# A nanobody interface on CutA

A tryptophan on a β-strand marks one side of this site on the divalent-cation tolerance protein CutA. From there the surface runs past a phenylalanine, a tyrosine and several prolines and acidic residues to the flanking helices.

Target sequence: MSDVSLIYTTWPDEKSARQAAAKLLEARMIACANLLPGGTSFFQWQGRVQAETEWVMILKTARGAACAEAVKALHPYEEPAILEWLVEPDGSSAGFLDWVRAETLR

Starting nanobody (VHH): QVQLVESGGGLVQAGGSLRLACIASGRTSSLRLVAWFRQAPGKEREFVAAIELRFDYTYYGESVKGRFTISRDNAKNTVYLQMNRLKPEDTAVYFCAAAVKMLPPFRSSEAYSFWGQGTQVTVSS

Every structure and outcome here is computed, and nothing is measured in the lab. Numbering runs sequentially along each chain and follows no antibody scheme. A script chooses the substitutions and applies them to the running best, initially the starting nanobody, which meets the target through CDR2 and CDR3.

## CDR3 and the target's aromatic residues

The variant with Leu103 to Ile and Pro105 to Leu may well bind about as tightly as the running best, on the prediction, and is not carried forward. Binder position 103 trades its contact with target Glu79 for one with Trp45. Leu105 keeps the proline's contacts with target Phe43 and Trp45 and adds Gln50 and Glu52, while binder Phe106 loses touch with target Tyr77. The gains and losses may simply cancel.

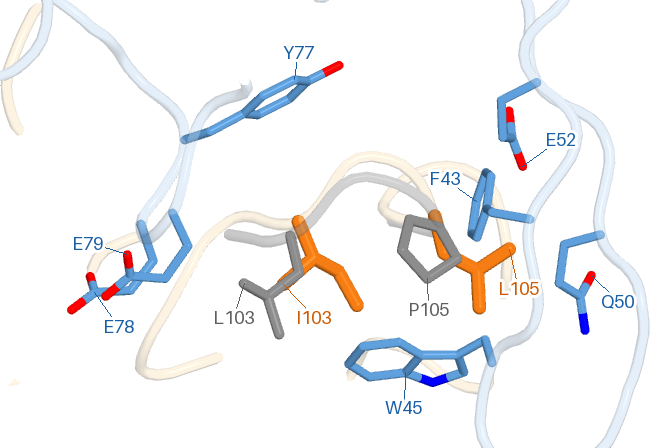
Leu103 to Ile and Pro105 to Leu, with old side chains in gray, new ones in orange, and target residues including Phe43, Trp45 and Glu79 in blue. Dashes in these pictures mark polar contacts in a single prediction; the description keeps to bonds found in a majority of the models.

What is modeled next is Pro104 to Phe with Ala111 to Lys, and the pair appears to enhance binding. Like the proline, Phe104 lies against target Phe43 and Tyr77, but its larger ring also reaches target Glu52 and Glu54. Lys111 rests on target Trp45, which the alanine only grazes. Binder Ser108 gains packing and a hydrogen bond with that tryptophan, although binder Phe106 loses target Pro12. Fuller coverage of the aromatic surface is a plausible cause, with neither substitution isolated. Both enter the running best.

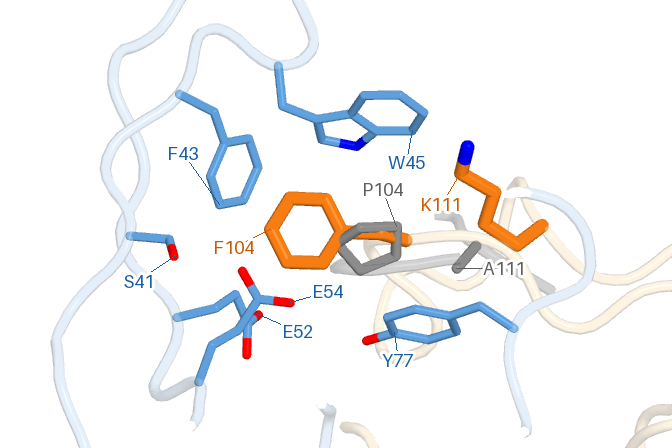
Pro104 to Phe and Ala111 to Lys beside target Phe43, Trp45, Glu52, Glu54 and Tyr77.

Relative to the running best, Met102 to Tyr with Phe106 to Thr is predicted to weaken the association greatly. Met102 fits among target Pro12, Pro76 and Tyr77, and its backbone hydrogen-bonds to that of target Glu78. Phe106 also leans on Tyr77. The variant cannot be placed reliably on the target, so its contacts are unknown. A rigid tyrosine may fit poorly where methionine can bend, or threonine may be too small to replace a ring. Neither is kept.

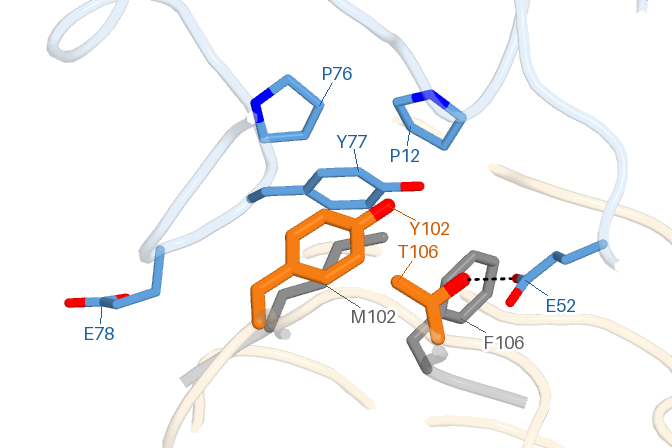
Met102 to Tyr and Phe106 to Thr with target Pro12, Pro76, Tyr77 and Glu78.

## The CDR2 tyrosines and the middle of CDR3

On this prediction, Tyr59 to Gln would make binding much weaker. The binder's tyrosine covers target Pro12 and Asp13 and hydrogen-bonds to the aspartate, and without it no dependable complex emerges. Glutamine can also donate a hydrogen bond, so the ring's flat surface or its placement of the hydroxyl probably matters. Tyr59 stays.

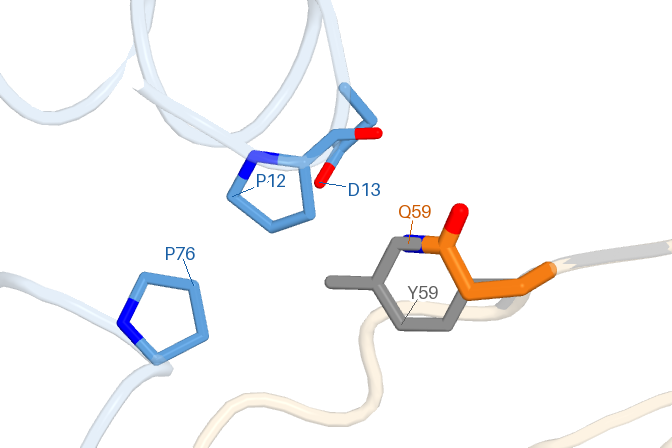
Tyr59 to Gln, laid onto the earlier design's pose, near target Pro12, Asp13 and Pro76.

Tyr57 to Asn with Arg107 to Phe is likely a major setback for predicted binding. Tyr57 spans target Lys15, Ser16, Gln19 and Pro76 and hydrogen-bonds to Gln19, while Arg107 forms a salt bridge with target Glu52. Asparagine has less reach than tyrosine, and phenylalanine has no charge to offer a carboxylate. The modeled arrangement is too uncertain to show which matters more, and the pair is dropped.

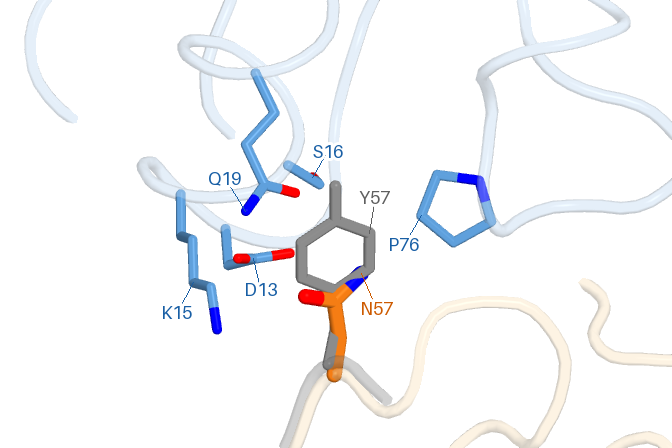
Tyr57 to Asn beside target Lys15, Ser16, Gln19 and Pro76.

Introduced into the running best, Tyr57 to Phe with Phe104 to Arg produces a large computed loss in binding. Phe57 lacks the hydroxyl for a hydrogen bond to target Gln19. Arginine at 104 might seem suited to target Glu52 and Glu54, but it replaces a hydrophobic ring lying against target Phe43 and Tyr77. Either change could be responsible, and there is no trustworthy pose to consult. Both are discarded.

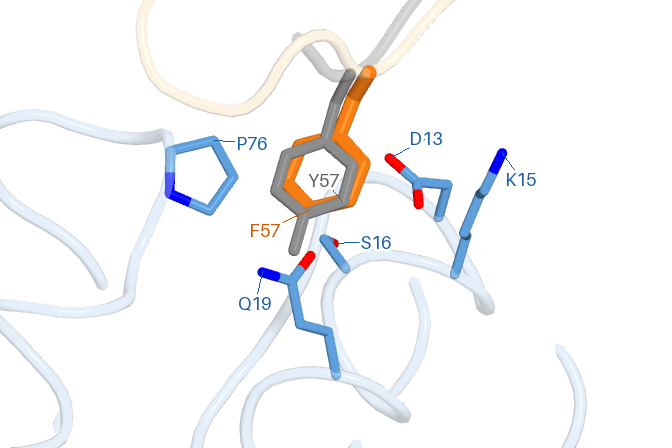
Tyr57 to Phe beside target Lys15, Ser16, Gln19 and Pro76.

Taken alone, the Phe106 to Tyr variant is predicted to bind far less tightly than the running best. It adds only a hydroxyl to the ring that touches target Tyr77, yet the nanobody no longer finds a well-defined position. The spot may be too tight or too nonpolar for a hydroxyl at the ring's tip. Phe106 is retained.

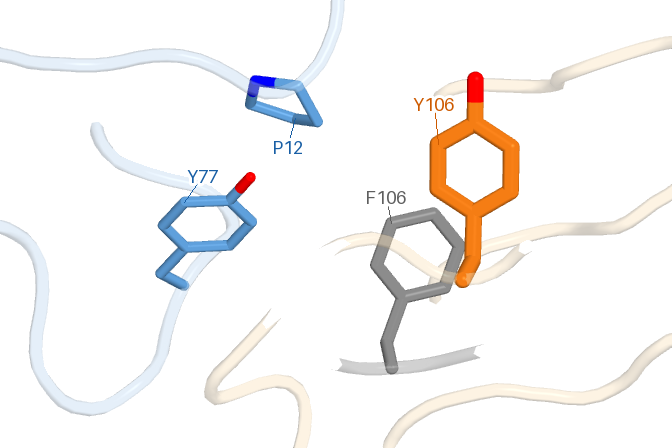
Phe106 to Tyr with target Pro12 and Tyr77.

The model in this case carries Arg54 to Gln and Tyr59 to Asp, which together appear to impair binding severely. Arg54 donates a hydrogen bond to the backbone of target His75, which the shorter glutamine may not reach. Asp59 gives up the ring over target Pro12 and would put a negative charge near target Asp13. These remain inferences, since the variant has no reliable docking geometry, and the running best is unchanged.

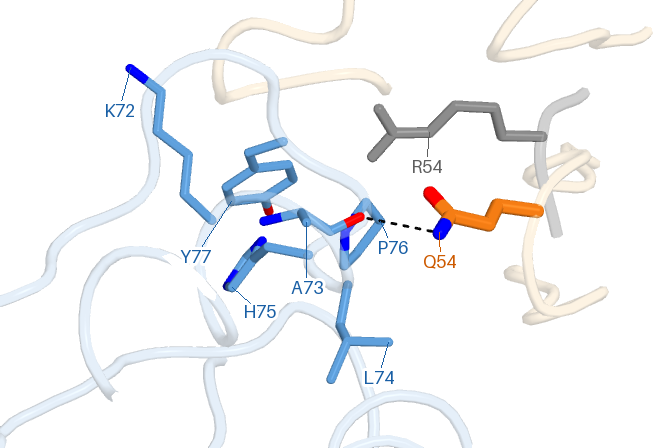
Arg54 to Gln near the target stretch from Lys72 to Tyr77.

## Around target Glu78, Gln19 and Trp45

Relative to the running best, Leu103 to Met with Ser108 to Ala strengthens the modeled association. Leucine touches only target Glu79, whereas the longer, unbranched methionine lies along both Glu78 and Glu79. Ala108 gives up the serine's hydrogen bond to target Trp45 but still sits against it, so that bond seems dispensable here. The gain could come from the wider reach at 103, the less polar contact at 108, or both. This variant becomes the running best.

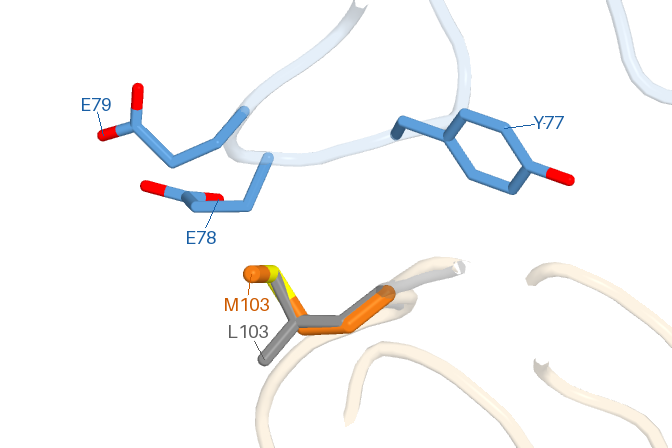
Leu103 to Met alongside target Tyr77, Glu78 and Glu79.

As predicted here, Tyr57 to Gly would make binding weaker. Glycine holds none of the tyrosine's contacts with target Lys15, Ser16, Gln19 and Pro76. Elsewhere, binder Glu44 gains a salt bridge with target Arg48, and binder Arg107 adds packing against target Glu52. These apparently fail to make up for the missing side chain, and Tyr57 stays.

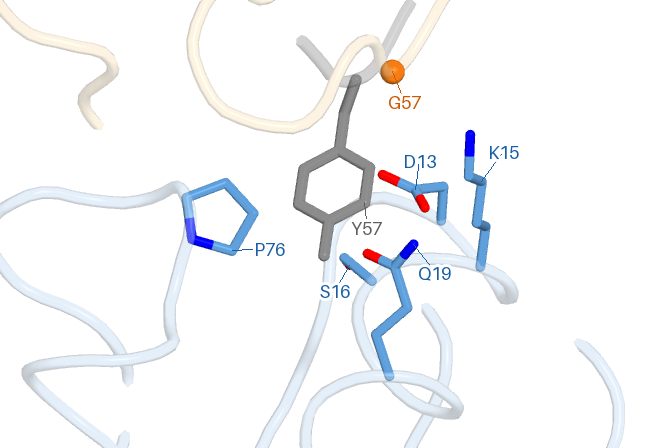
Tyr57 to Gly beside target Lys15, Ser16, Gln19 and Pro76.

Ser113 to Gly is likely a wash for computed binding. Neither residue at this late CDR3 position makes lasting contact with the target, which fits the lack of effect. The running best keeps its serine.

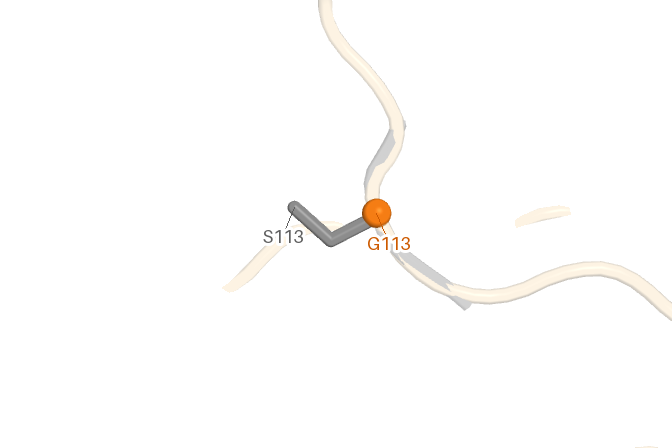
Ser113 to Gly, with no target residue close enough to be drawn.

Introduced into the running best, Phe106 to Trp with Lys111 to Ala produces a large loss in predicted binding. Trp106 keeps the contact with target Tyr77, adds a hydrogen bond to it and reaches target Pro12, so its own contacts do not explain the result. However, binder positions 111 and 108 both lose target Trp45, and binder Glu110 loses a hydrogen bond to target Gln46. Release of this edge may be the cost, although strain from the bulkier Trp106 cannot be excluded. Neither substitution is adopted.

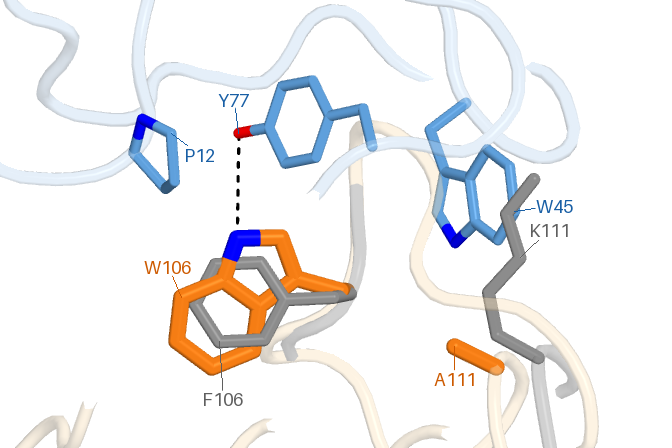
Phe106 to Trp and Lys111 to Ala with target Pro12, Trp45 and Tyr77.

## Charged and polar contacts

The variant with binder Glu52 to Lys and Tyr59 to Phe is expected to bind much less tightly than the running best. The first substitution reverses a charge that sits against target Pro76. The second preserves the ring over target Pro12 but removes the hydroxyl that bonds to target Asp13. No credible complex is obtained, so the value of the hydroxyl alone remains open. The pair is set aside.

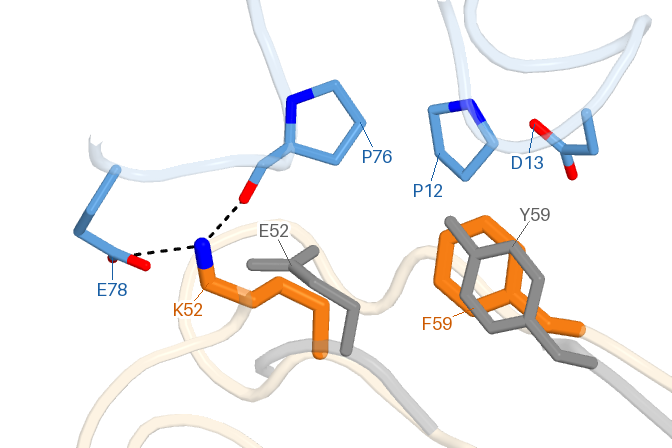
Binder Glu52 to Lys and Tyr59 to Phe near target Pro12, Asp13, Pro76 and Glu78.

Modeled together, Arg32 to Tyr and Arg107 to Ser appear to impair binding greatly. Arg32, in CDR1, has no persistent target contact, while serine at 107 cannot form the salt bridge with target Glu52. The variant's placement is unresolved, and it is not kept. Both variants lacking Arg107 fare badly, which suggests that the salt bridge matters, but each carries a second substitution.

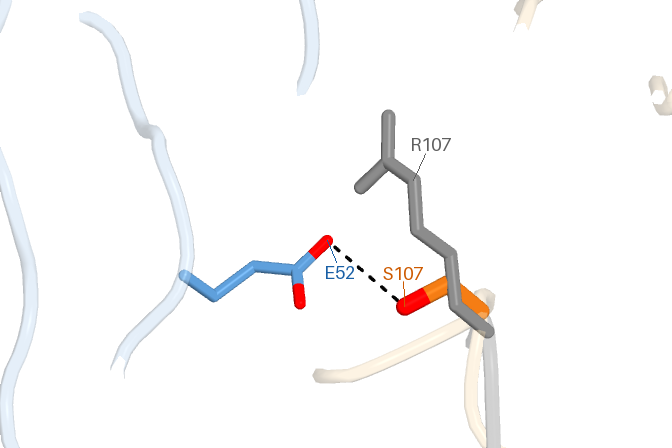
Arg107 to Ser opposite target Glu52.

## The target's Pro76 loop and neighboring strands

Relative to the running best, Phe55 to Leu with Phe104 to Thr weakens the predicted association. Binder position 55 stays on target Pro76 but exchanges Leu74 for His75. Thr104 retains only target Tyr77, losing Phe43, Glu52 and Glu54. Binder Met103 also slips off target Glu78, and binder Glu110 loses its hydrogen bond to target Gln46. The reduced coverage at 104 is a likely contributor, and both phenylalanines stay.

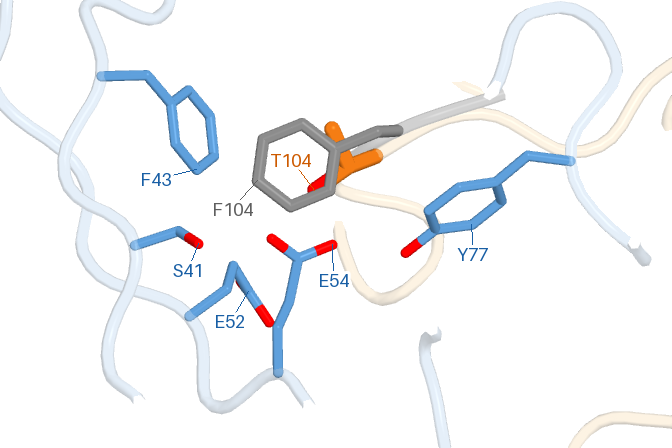
Phe104 to Thr among target Phe43, Glu52, Glu54 and Tyr77.

On this prediction, Arg54 to Phe with Phe104 to Ser would make binding far weaker. In the running best, Arg54 only brushes target Lys72, Ala73 and His75, and phenylalanine finds no stable contact in its place. Binder Glu52 also loses target Pro76. Ser104, like threonine, reaches only target Tyr77, again suggesting that a small polar residue cannot bridge to the strands. The two effects cannot be separated, and the variant is dropped.

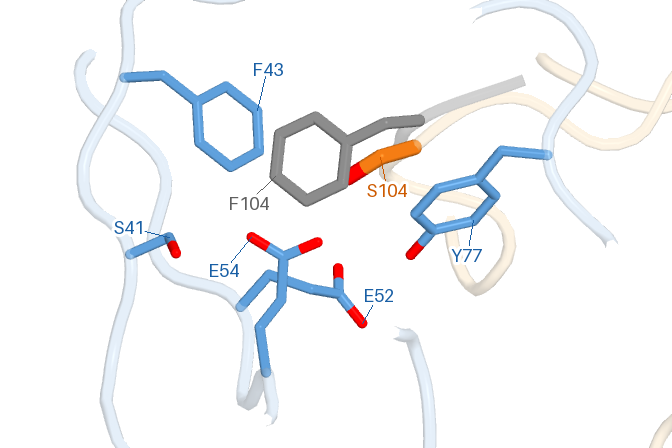
Phe104 to Ser among target Phe43, Glu52, Glu54 and Tyr77.

Lys111 to Gln is likely an improvement in modeled binding. Glutamine rests on target Trp45 as lysine does, so a positive charge seems unnecessary there. Binder Glu110 shifts its hydrogen bond from target Gln46 to Trp45, and binder Phe106 regains target Pro12. The neutral amide may let CDR3 settle more closely around the tryptophan. The substitution is carried forward.

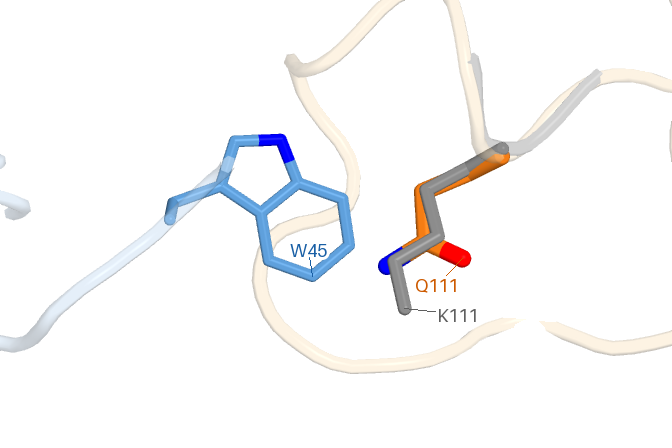
Lys111 to Gln against target Trp45.

## The whole interface

The best design overall differs from the start by Leu103 to Met, Pro104 to Phe, Ser108 to Ala and Ala111 to Gln, all in CDR3. It is predicted to bind far better than the starting nanobody, and its interface is modeled with confidence.

Final sequence: QVQLVESGGGLVQAGGSLRLACIASGRTSSLRLVAWFRQAPGKEREFVAAIELRFDYTYYGESVKGRFTISRDNAKNTVYLQMNRLKPEDTAVYFCAAAVKMMFPFRASEQYSFWGQGTQVTVSS

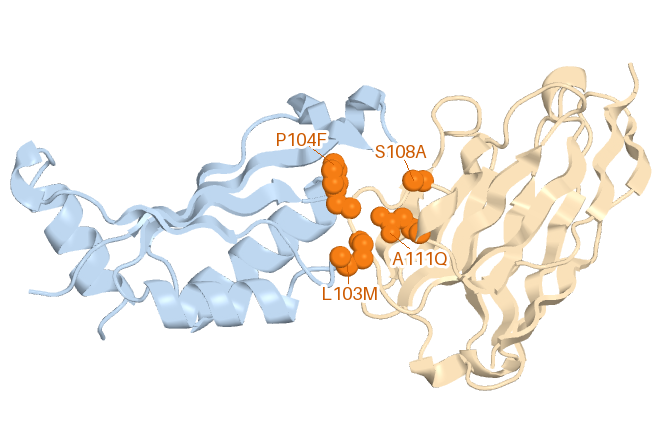
The final complex, with the target in pale blue, the binder in pale orange and the side chains that differ from the start as orange spheres.

The predictions favor a CDR3 that covers target Phe43, Trp45 and Tyr77. That means a large hydrophobic ring at binder position 104, flexible methionines at 102 and 103, phenylalanine at 106, and Arg107 to pair with target Glu52. Around Trp45 they favor binder Ala108, a hydrogen bond from Glu110, and a side chain at 111 long enough to reach the ring, with glutamine preferred to lysine. In CDR2 they favor keeping Tyr57 and Tyr59, each combining ring packing with a hydrogen bond, along with binder Glu52, Arg54 and Phe55 by the target's Pro76 loop.

The clearest things to avoid, each shown by a single substitution, are glycine at 57, glutamine at 59 and tyrosine at 106. Paired substitutions argue less directly against small polar residues or arginine at 104, tyrosine at 102, threonine or tryptophan at 106, alanine at 111, and removal of the positive charge at 107.